Side-chain changes in a nanobody designed against ribosome-binding factor A

The starting design is a 125-residue nanobody (VHH) that sits against a mostly helical face of ribosome-binding factor A from Mycoplasmatota, chiefly through its CDR2 and CDR3 loops. Every structure and binding effect described here is computed rather than measured.

Target sequence: MYNIVMNQISLRKKENQVQHLVASILMHDITNVNIQEPVVMDVKLSSDLSYLKVFVTLSGNEQKGIIALNNSALYVRKILAKSLDWRKVPEVKFYLDEVTENGSRIDQILREIQNQK

Starting design: QVQLVESGGGLVQTGGSLRLSCAASGRTSSLFAMGWFRQAPGKEREFVSSILVKAGFAFYANSVKGRFTISRDNAKNTVYLQMNSLKAEDTAVYYCAAVSEIYGPFPSPSQYAYWGQGTQVTVSS

Backbone model:
Amino acid sequence: MYNIVMNQISLRKKENQVQHLVASILMHDITNVNIQEPVVMDVKLSSDLSYLKVFVTLSGNEQKGIIALNNSALYVRKILAKSLDWRKVPEVKFYLDEVTENGSRIDQILREIQNQK
Amino acid sequence: QVQLVESGGGLVQTGGSLRLSCAASGRTSSLFAMGWFRQAPGKEREFVSSILVKAGFAFYANSVKGRFTISRDNAKNTVYLQMNSLKAEDTAVYYCAAVSEIYGPFPSPSQYAYWGQGTQVTVSS
Repeated sequence: MYNIVMNQISLRKKENQVQHLVASILMHDITNVNIQEPVVMDVKLSSDLSYLKVFVTLSGNEQKGIIALNNSALYVRKILAKSLDWRKVPEVKFYLDEVTENGSRIDQILREIQNQK
Repeated sequence: QVQLVESGGGLVQTGGSLRLSCAASGRTSSLFAMGWFRQAPGKEREFVSSILVKAGFAFYANSVKGRFTISRDNAKNTVYLQMNSLKAEDTAVYYCAAVSEIYGPFPSPSQYAYWGQGTQVTVSS
């Protein structure tokens, strides 16, 4: 029980770290014209650190944009591997954040307001 | 422990250029990021730029993109901030900052554990 709680805390810290790092990389170093205004909405890091799902929104050109983002995934992983001192560096894959497009983002926003985080 | 020493501040005219240096000493091998913040009188400390120590990947505040360039000298544990096309709004004390791990937003000063004493940059017309 204690080890399960500590592993979840450690995993969430790693998720926060990598979310902010990937967001910064996308904002500053993606030059592909097919990738329009990418915003990282959430990440999911597998507990064994094997893979990282990155959920993004794009302001347009979503089909070509998500393909172009995934073509950059190895470049993003290279920056992660050089920057992080993790035992394992995850494979990276980008997904469109369809929850936001279907209104489920509203529930997340309301929760954040209630927490006043 | 990591100690940071800034240098290179001074007085410069609008449109001019200035290069800041930040030398890190101590236990620098574990550093994840180094960067620059600035603080004008009566304002909160604001993010300027940072660089990932090992990867060399750089981040910039929107207000300085295209005018400022952060770089790192691999041999000296020193980061530089090249400031071009300076404006009066760039007048501030510039602080070097560093951290071994970031778990939150890169622009937030609370994510950085080590700080220099600052160097004054004054831009006059």

Numbering runs sequentially along each chain and follows no antibody scheme. In the binder's CDR2, Phe57 rests against target Ile25, His28, Asp29 and Ile79, Phe59 against target Ser24 and His28, and Ala55 against target Lys82. In CDR3, Tyr103 meets target Lys13 and Gln17, Pro105 meets target His20, and Phe106 covers target His20 and Leu21. Phe32 of CDR1 touches target Ser83, and the backbone of framework Tyr60 forms a hydrogen bond with target His28. Each round alters the baseline, meaning the best design so far.

Round 1 changes CDR3 Gln111, which has no stable contact with the target, to Met. Predicted binding holds about steady, and the baseline stays. Met111 also finds no lasting partner, and a new hydrogen bond from binder Glu101 to target Gln17 brings no evident benefit.

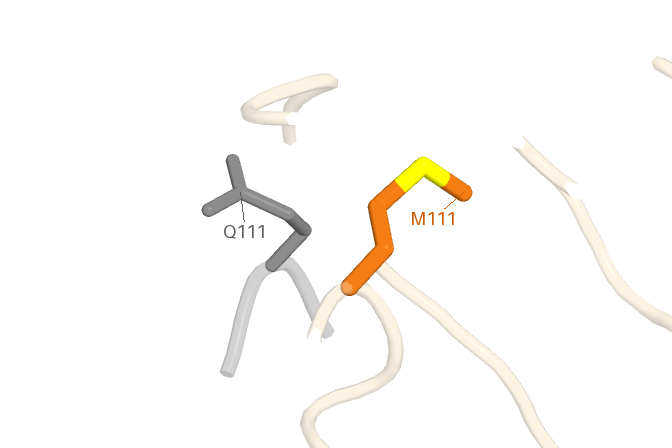
Binder Gln111 to Met, with the old side chain gray and the new one orange; target residues, blue in close-ups, are too distant to appear here. In every panel, a dashed line is a polar contact in that particular model; the text counts only contacts that most of the models share.

Round 2 changes CDR2 Phe59, which lies against target Ser24 and His28, to Ser. The change is predicted to reduce affinity and is dropped. The variant cannot be placed reliably on the target. A small polar serine probably leaves bare the surface that the ring covered.

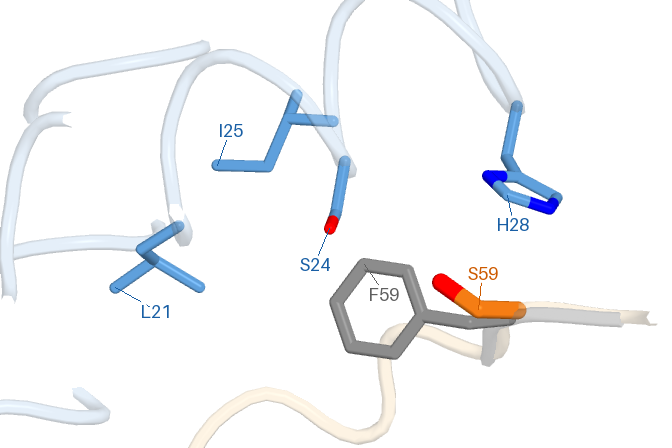
Binder Phe59 to Ser, overlaid on the earlier pose, with target Leu21, Ser24, Ile25 and His28.

Round 3 changes CDR3 Tyr103, which contacts target Lys13 and Gln17, to Trp. The predicted result is poorer binding, so Tyr stays. No dependable binding geometry emerges, though the larger indole may be hard to fit at this end of the site.

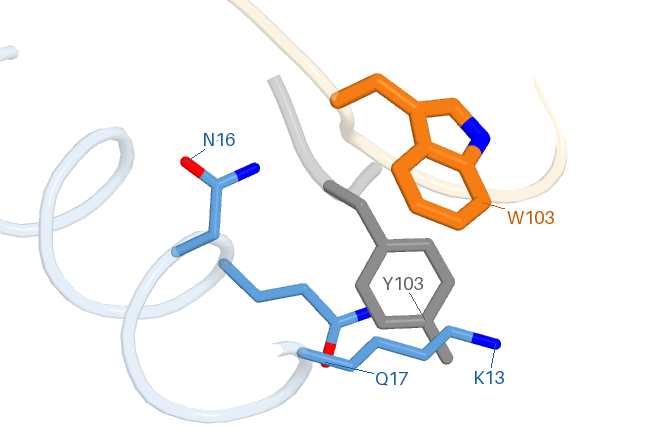
Binder Tyr103 to Trp, with target Lys13, Asn16 and Gln17.

Round 4 changes CDR3 Gly104, which grazes target His20, to Ser. Modelled binding stays level with the baseline, and Gly is retained. Ser104 is just as marginal a contact. Binder Phe57 gains contact with target Tyr75, and binder Tyr103 and Phe106 gain backbone hydrogen bonds to target His20 and Ser24, respectively, so added contacts need not mean a better design.

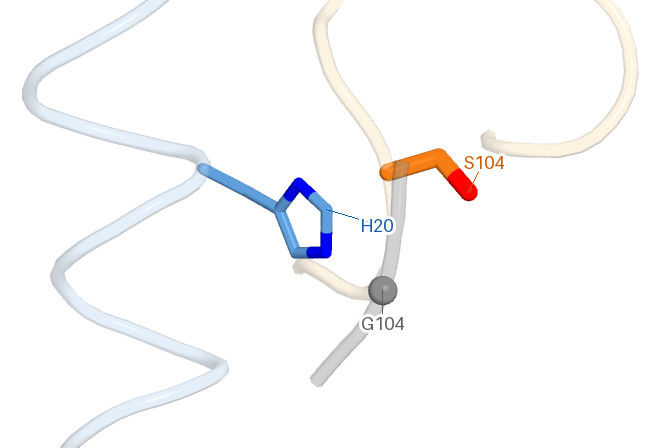
Binder Gly104 to Ser, with target His20.

Round 5 changes CDR2 Leu52, in light contact with target Leu21, Ile79 and Ser83, to Val. Computed affinity falls, and Leu stays. The variant's placement is uncertain. The shorter, beta-branched valine may fail to reach the nonpolar patch formed by target Leu21 and Ile79.

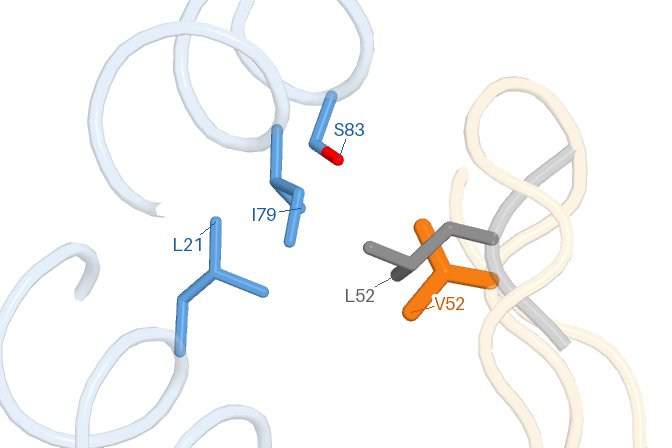
Binder Leu52 to Val, with target Leu21, Ile79 and Ser83.

Round 6 changes CDR1 Phe32, which leans on target Ser83, to Ile. The outcome is improved predicted binding, and this variant becomes the baseline. Ile32 makes no persistent target contact, so the contacts do not explain the gain. A smaller side chain might let the neighbouring loops settle more easily.

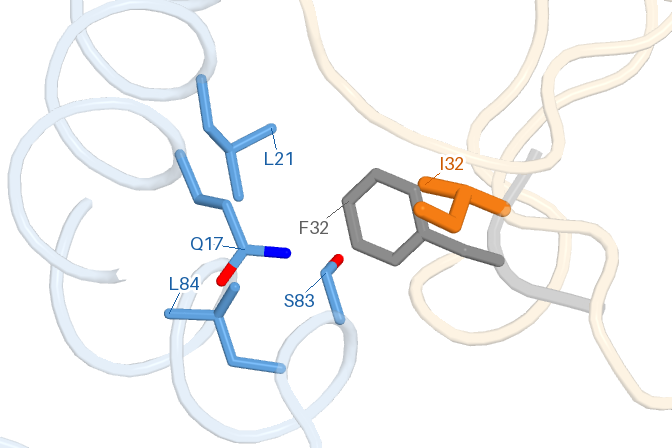
Binder Phe32 to Ile, with target Gln17, Leu21, Ser83 and Leu84.

Round 7 changes binder Gln111, still without a steady target partner, to Arg. Predicted binding deteriorates sharply against the baseline, and the change is discarded. There is no reliable model of the complex to show why. Since Met was tolerated, the positive charge is a possible cause.

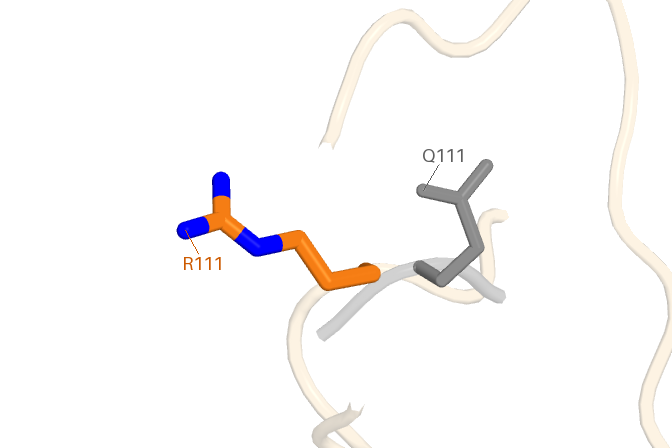
Binder Gln111 to Arg, overlaid on the earlier pose, with no target residue near enough to draw.

Round 8 changes Ile102 to Gly and Pro105 to Ser in CDR3, where they contact target Gln17 and His20, respectively. The pair is predicted to reduce affinity greatly and is not kept. The binder's position is unresolved. Both changes remove nonpolar surface and may loosen the loop, but their effects cannot be separated.

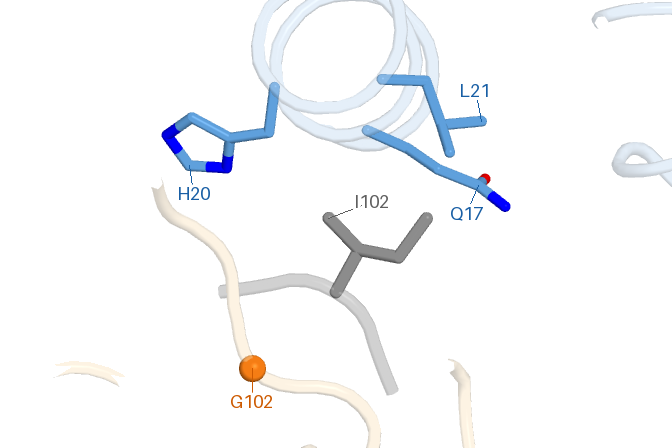
Binder Ile102 to Gly, with target Gln17, His20 and Leu21.

Round 9 changes Phe57 to Arg and Phe59 to Gln in CDR2. In the baseline, the first ring meets target Ile25, Asp29 and Ile79, and the second meets target Ser24 and His28. The prediction is much poorer binding, and both rings stay. No trustworthy arrangement is found. Charged and polar groups probably suit the surface around the target's isoleucines badly, although neither change is tested alone.

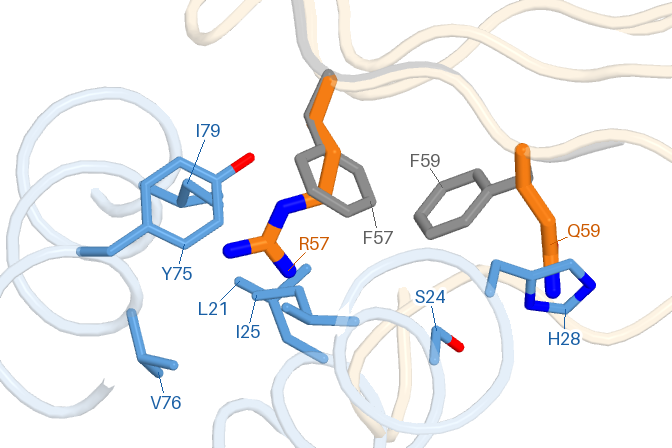
Binder Phe57 to Arg and Phe59 to Gln, overlaid on the earlier pose, with target Leu21, Ser24, Ile25, His28, Tyr75, Val76 and Ile79.

Round 10 changes CDR2 Ala55, which touches target Lys82, to Tyr, and CDR2 Phe59, on target Ser24 and His28, to Trp. Computed binding falls far below the baseline, which is unchanged. The new contacts cannot be assigned with confidence. Both replacements add bulk, so crowding at either position is plausible.

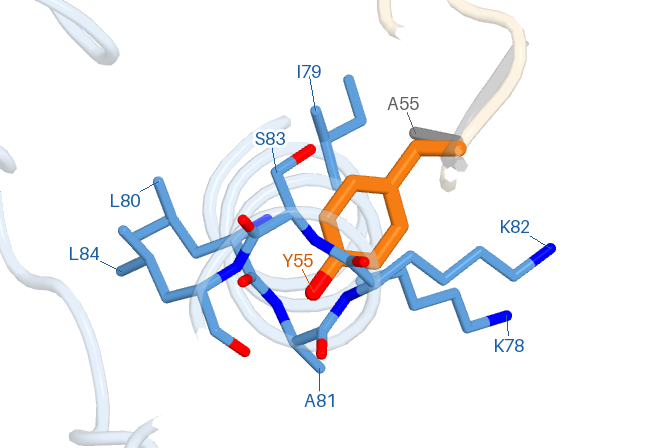
Binder Ala55 to Tyr, overlaid on the earlier pose, with target Lys78 through Leu84.

Round 11 changes binder Phe59, again beside target Ser24 and His28, to His. The variant has much lower predicted affinity and is set aside. Its placement is also unclear. Histidine keeps a flat ring but is more polar, which, together with the Ser result, suggests that this position needs nonpolar bulk.

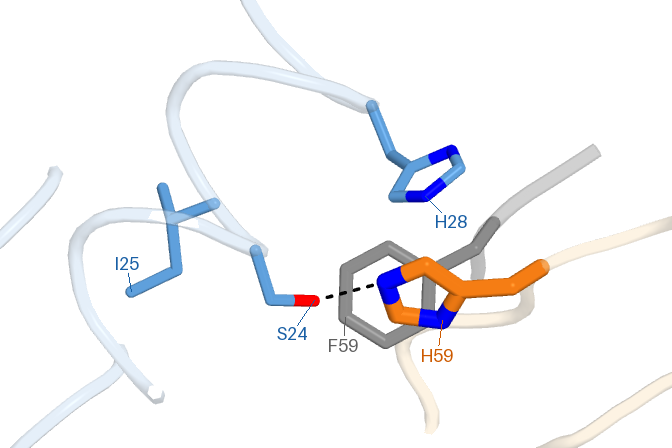
Binder Phe59 to His, with target Ser24, Ile25 and His28.

Round 12 changes CDR3 Pro107, which has no consistent target contact, to Asp. The result is greatly improved predicted binding, and Asp107 joins Ile32 in the baseline. Asp107 itself only brushes target Met27. Elsewhere, binder Ala55 gains target Ile79 and binder Ile102 gains target Leu21, while binder Phe57 loses target Asp29. Releasing the proline's backbone constraint may seat the loops better on the nonpolar patch, and the carboxylate may suit nearby target His28.

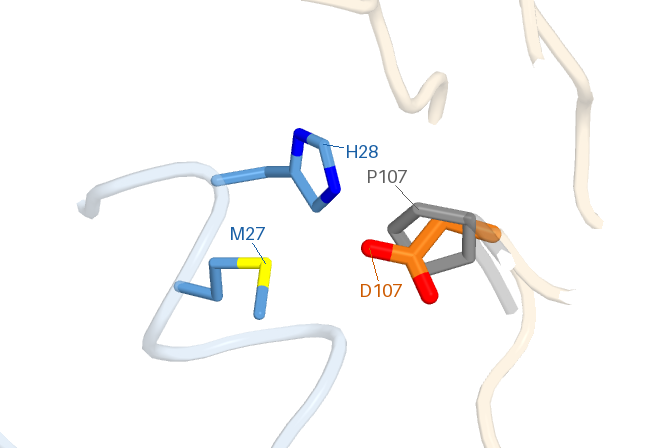
Binder Pro107 to Asp, with target Met27 and His28.

Round 13 changes binder Phe59, on target Ser24 and His28, to Met, and binder Pro105, now only skimming target His20 and Ser24, to Ile. Predicted binding improves over the baseline, and both changes are carried forward. Met59 lies against target His28, Ile105 keeps the same faint contacts, and binder Asp107 gains a hydrogen bond to target His28. Flexible, nonpolar methionine may cover the histidine while leaving room for that bond, but neither change can be credited alone.

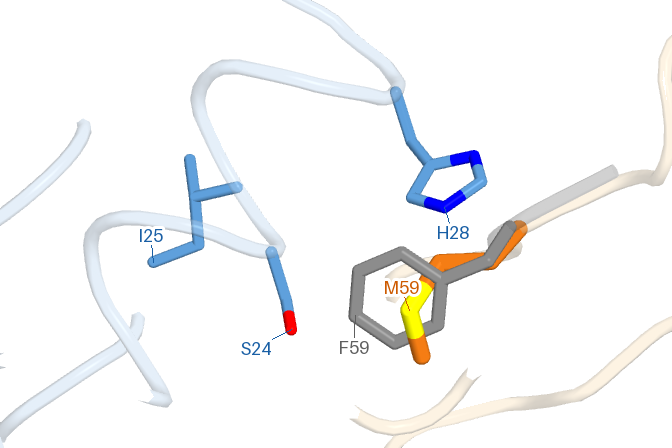
Binder Phe59 to Met, with target Ser24, Ile25 and His28.

Round 14 changes Ile102 to Gln and Phe106 to Leu in CDR3. Ile102 rests on target Gln17 and Leu21, while Phe106 rests on target Leu21 and Ser24 and makes a backbone hydrogen bond to the latter. The pair strongly reduces modelled affinity and is dropped. Gln102 contacts target His20 and forms hydrogen bonds to its backbone and to target Ser24, whereas Leu106 scarcely reaches that serine. Binder Tyr103 gains a backbone hydrogen bond to target His20, and binder Ala55 loses target Ile79. The new polar bonds apparently cannot repay the loss of packing on target Leu21 from both positions.

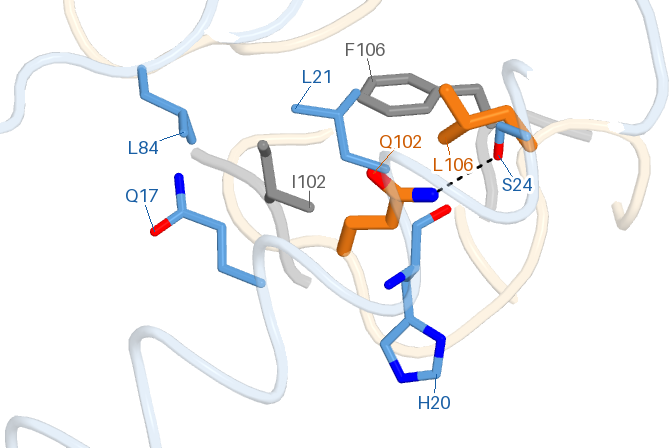
Binder Ile102 to Gln and Phe106 to Leu, with target Gln17, His20, Leu21, Ser24 and Leu84.

Round 15 changes CDR3 Tyr103, by now in only glancing contact with target His20, to Gln. Overall, predicted binding is essentially unaffected, and Tyr stays. Gln103 touches the same histidine just as lightly. The ring seems dispensable in this baseline, although the larger Trp was unfavorable in the starting design.

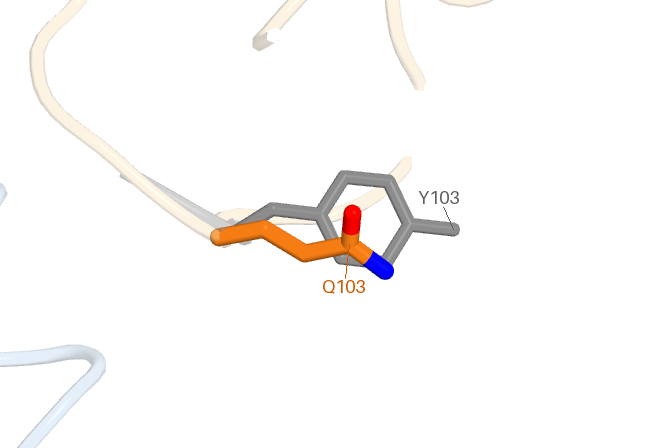
Binder Tyr103 to Gln, with no target residue near enough to draw.

Round 16 changes binder Gln111, which still lacks a stable target contact, to Ala. Expected binding remains close to the baseline, which is kept. Ala111 likewise has no regular partner. With both Ala and Met tolerated, size seems to matter little here, which fits charge as the difficulty with Arg.

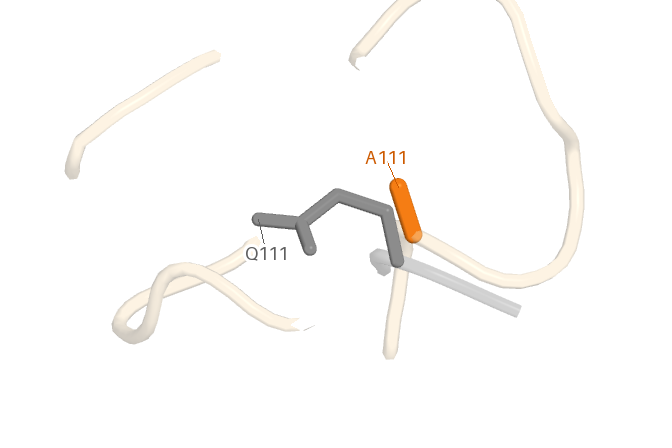
Binder Gln111 to Ala, with no target residue within drawing distance.

Round 17 changes CDR2 Phe57, set against target Ile25, His28, Asp29 and Ile79, to Tyr. The change lowers predicted affinity, and Phe stays. Tyr57 forms a hydrogen bond to the backbone of target Ile25 and keeps the ring's contacts except target His28, while binder Ala55 loses target Ile79. Accommodating the hydroxyl may shift CDR2 enough to cost more than the bond returns.

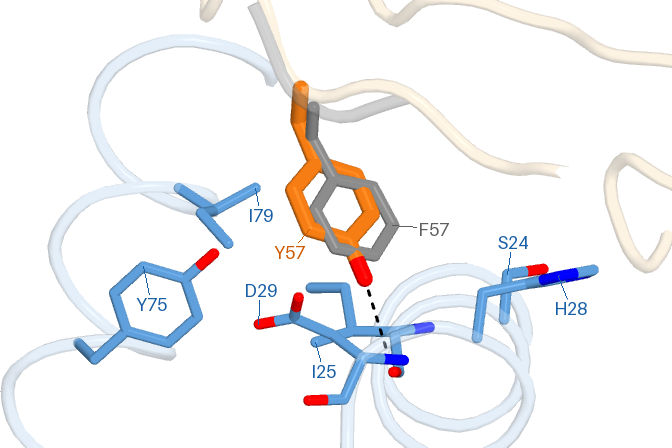
Binder Phe57 to Tyr, with target Ser24, Ile25, His28, Asp29, Tyr75 and Ile79.

The best design overall is that of round 13, carrying Phe32 to Ile, Phe59 to Met, Pro105 to Ile and Pro107 to Asp. It is predicted to bind far better than the starting design, with moderate confidence in the modelled interface.

Final design: QVQLVESGGGLVQTGGSLRLSCAASGRTSSLIAMGWFRQAPGKEREFVSSILVKAGFAMYANSVKGRFTISRDNAKNTVYLQMNSLKAEDTAVYYCAAVSEIYGIFDSPSQYAYWGQGTQVTVSS

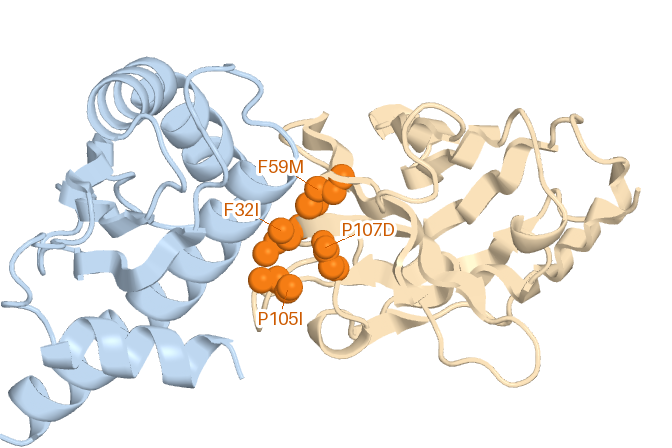
The final complex, with the target pale blue, the binder pale orange and the side chains that differ from the start as orange spheres.

The predictions favor a binder that covers target Leu21, Ile25 and Ile79 with nonpolar side chains. In CDR2, this means Leu52 on target Leu21, a small Ala55 on target Ile79 and Lys82 (which binder Lys54 also touches), and an unsubstituted Phe57 ring on target Ile25 and Ile79. In CDR3, Ile102 and Phe106 share target Leu21, and the Phe106 backbone bonds to target Ser24. The preferences at binder positions 55, 102 and 106 rest on paired changes only. Target His28 is the other focus, surrounded by binder Phe57, framework Phe47, a sizeable nonpolar residue such as Met at binder position 59, and the hydrogen-bonding binder Asp107. At the edge of the interface, Ile is favored over Phe at binder position 32.

The predictions disfavor Ser or His at binder position 59, Tyr at 57, Val at 52, Trp at 103 and Arg at 111, as well as enlarging 55 and 59 together. More generally, they argue against trading nonpolar packing on this face for extra hydrogen bonds.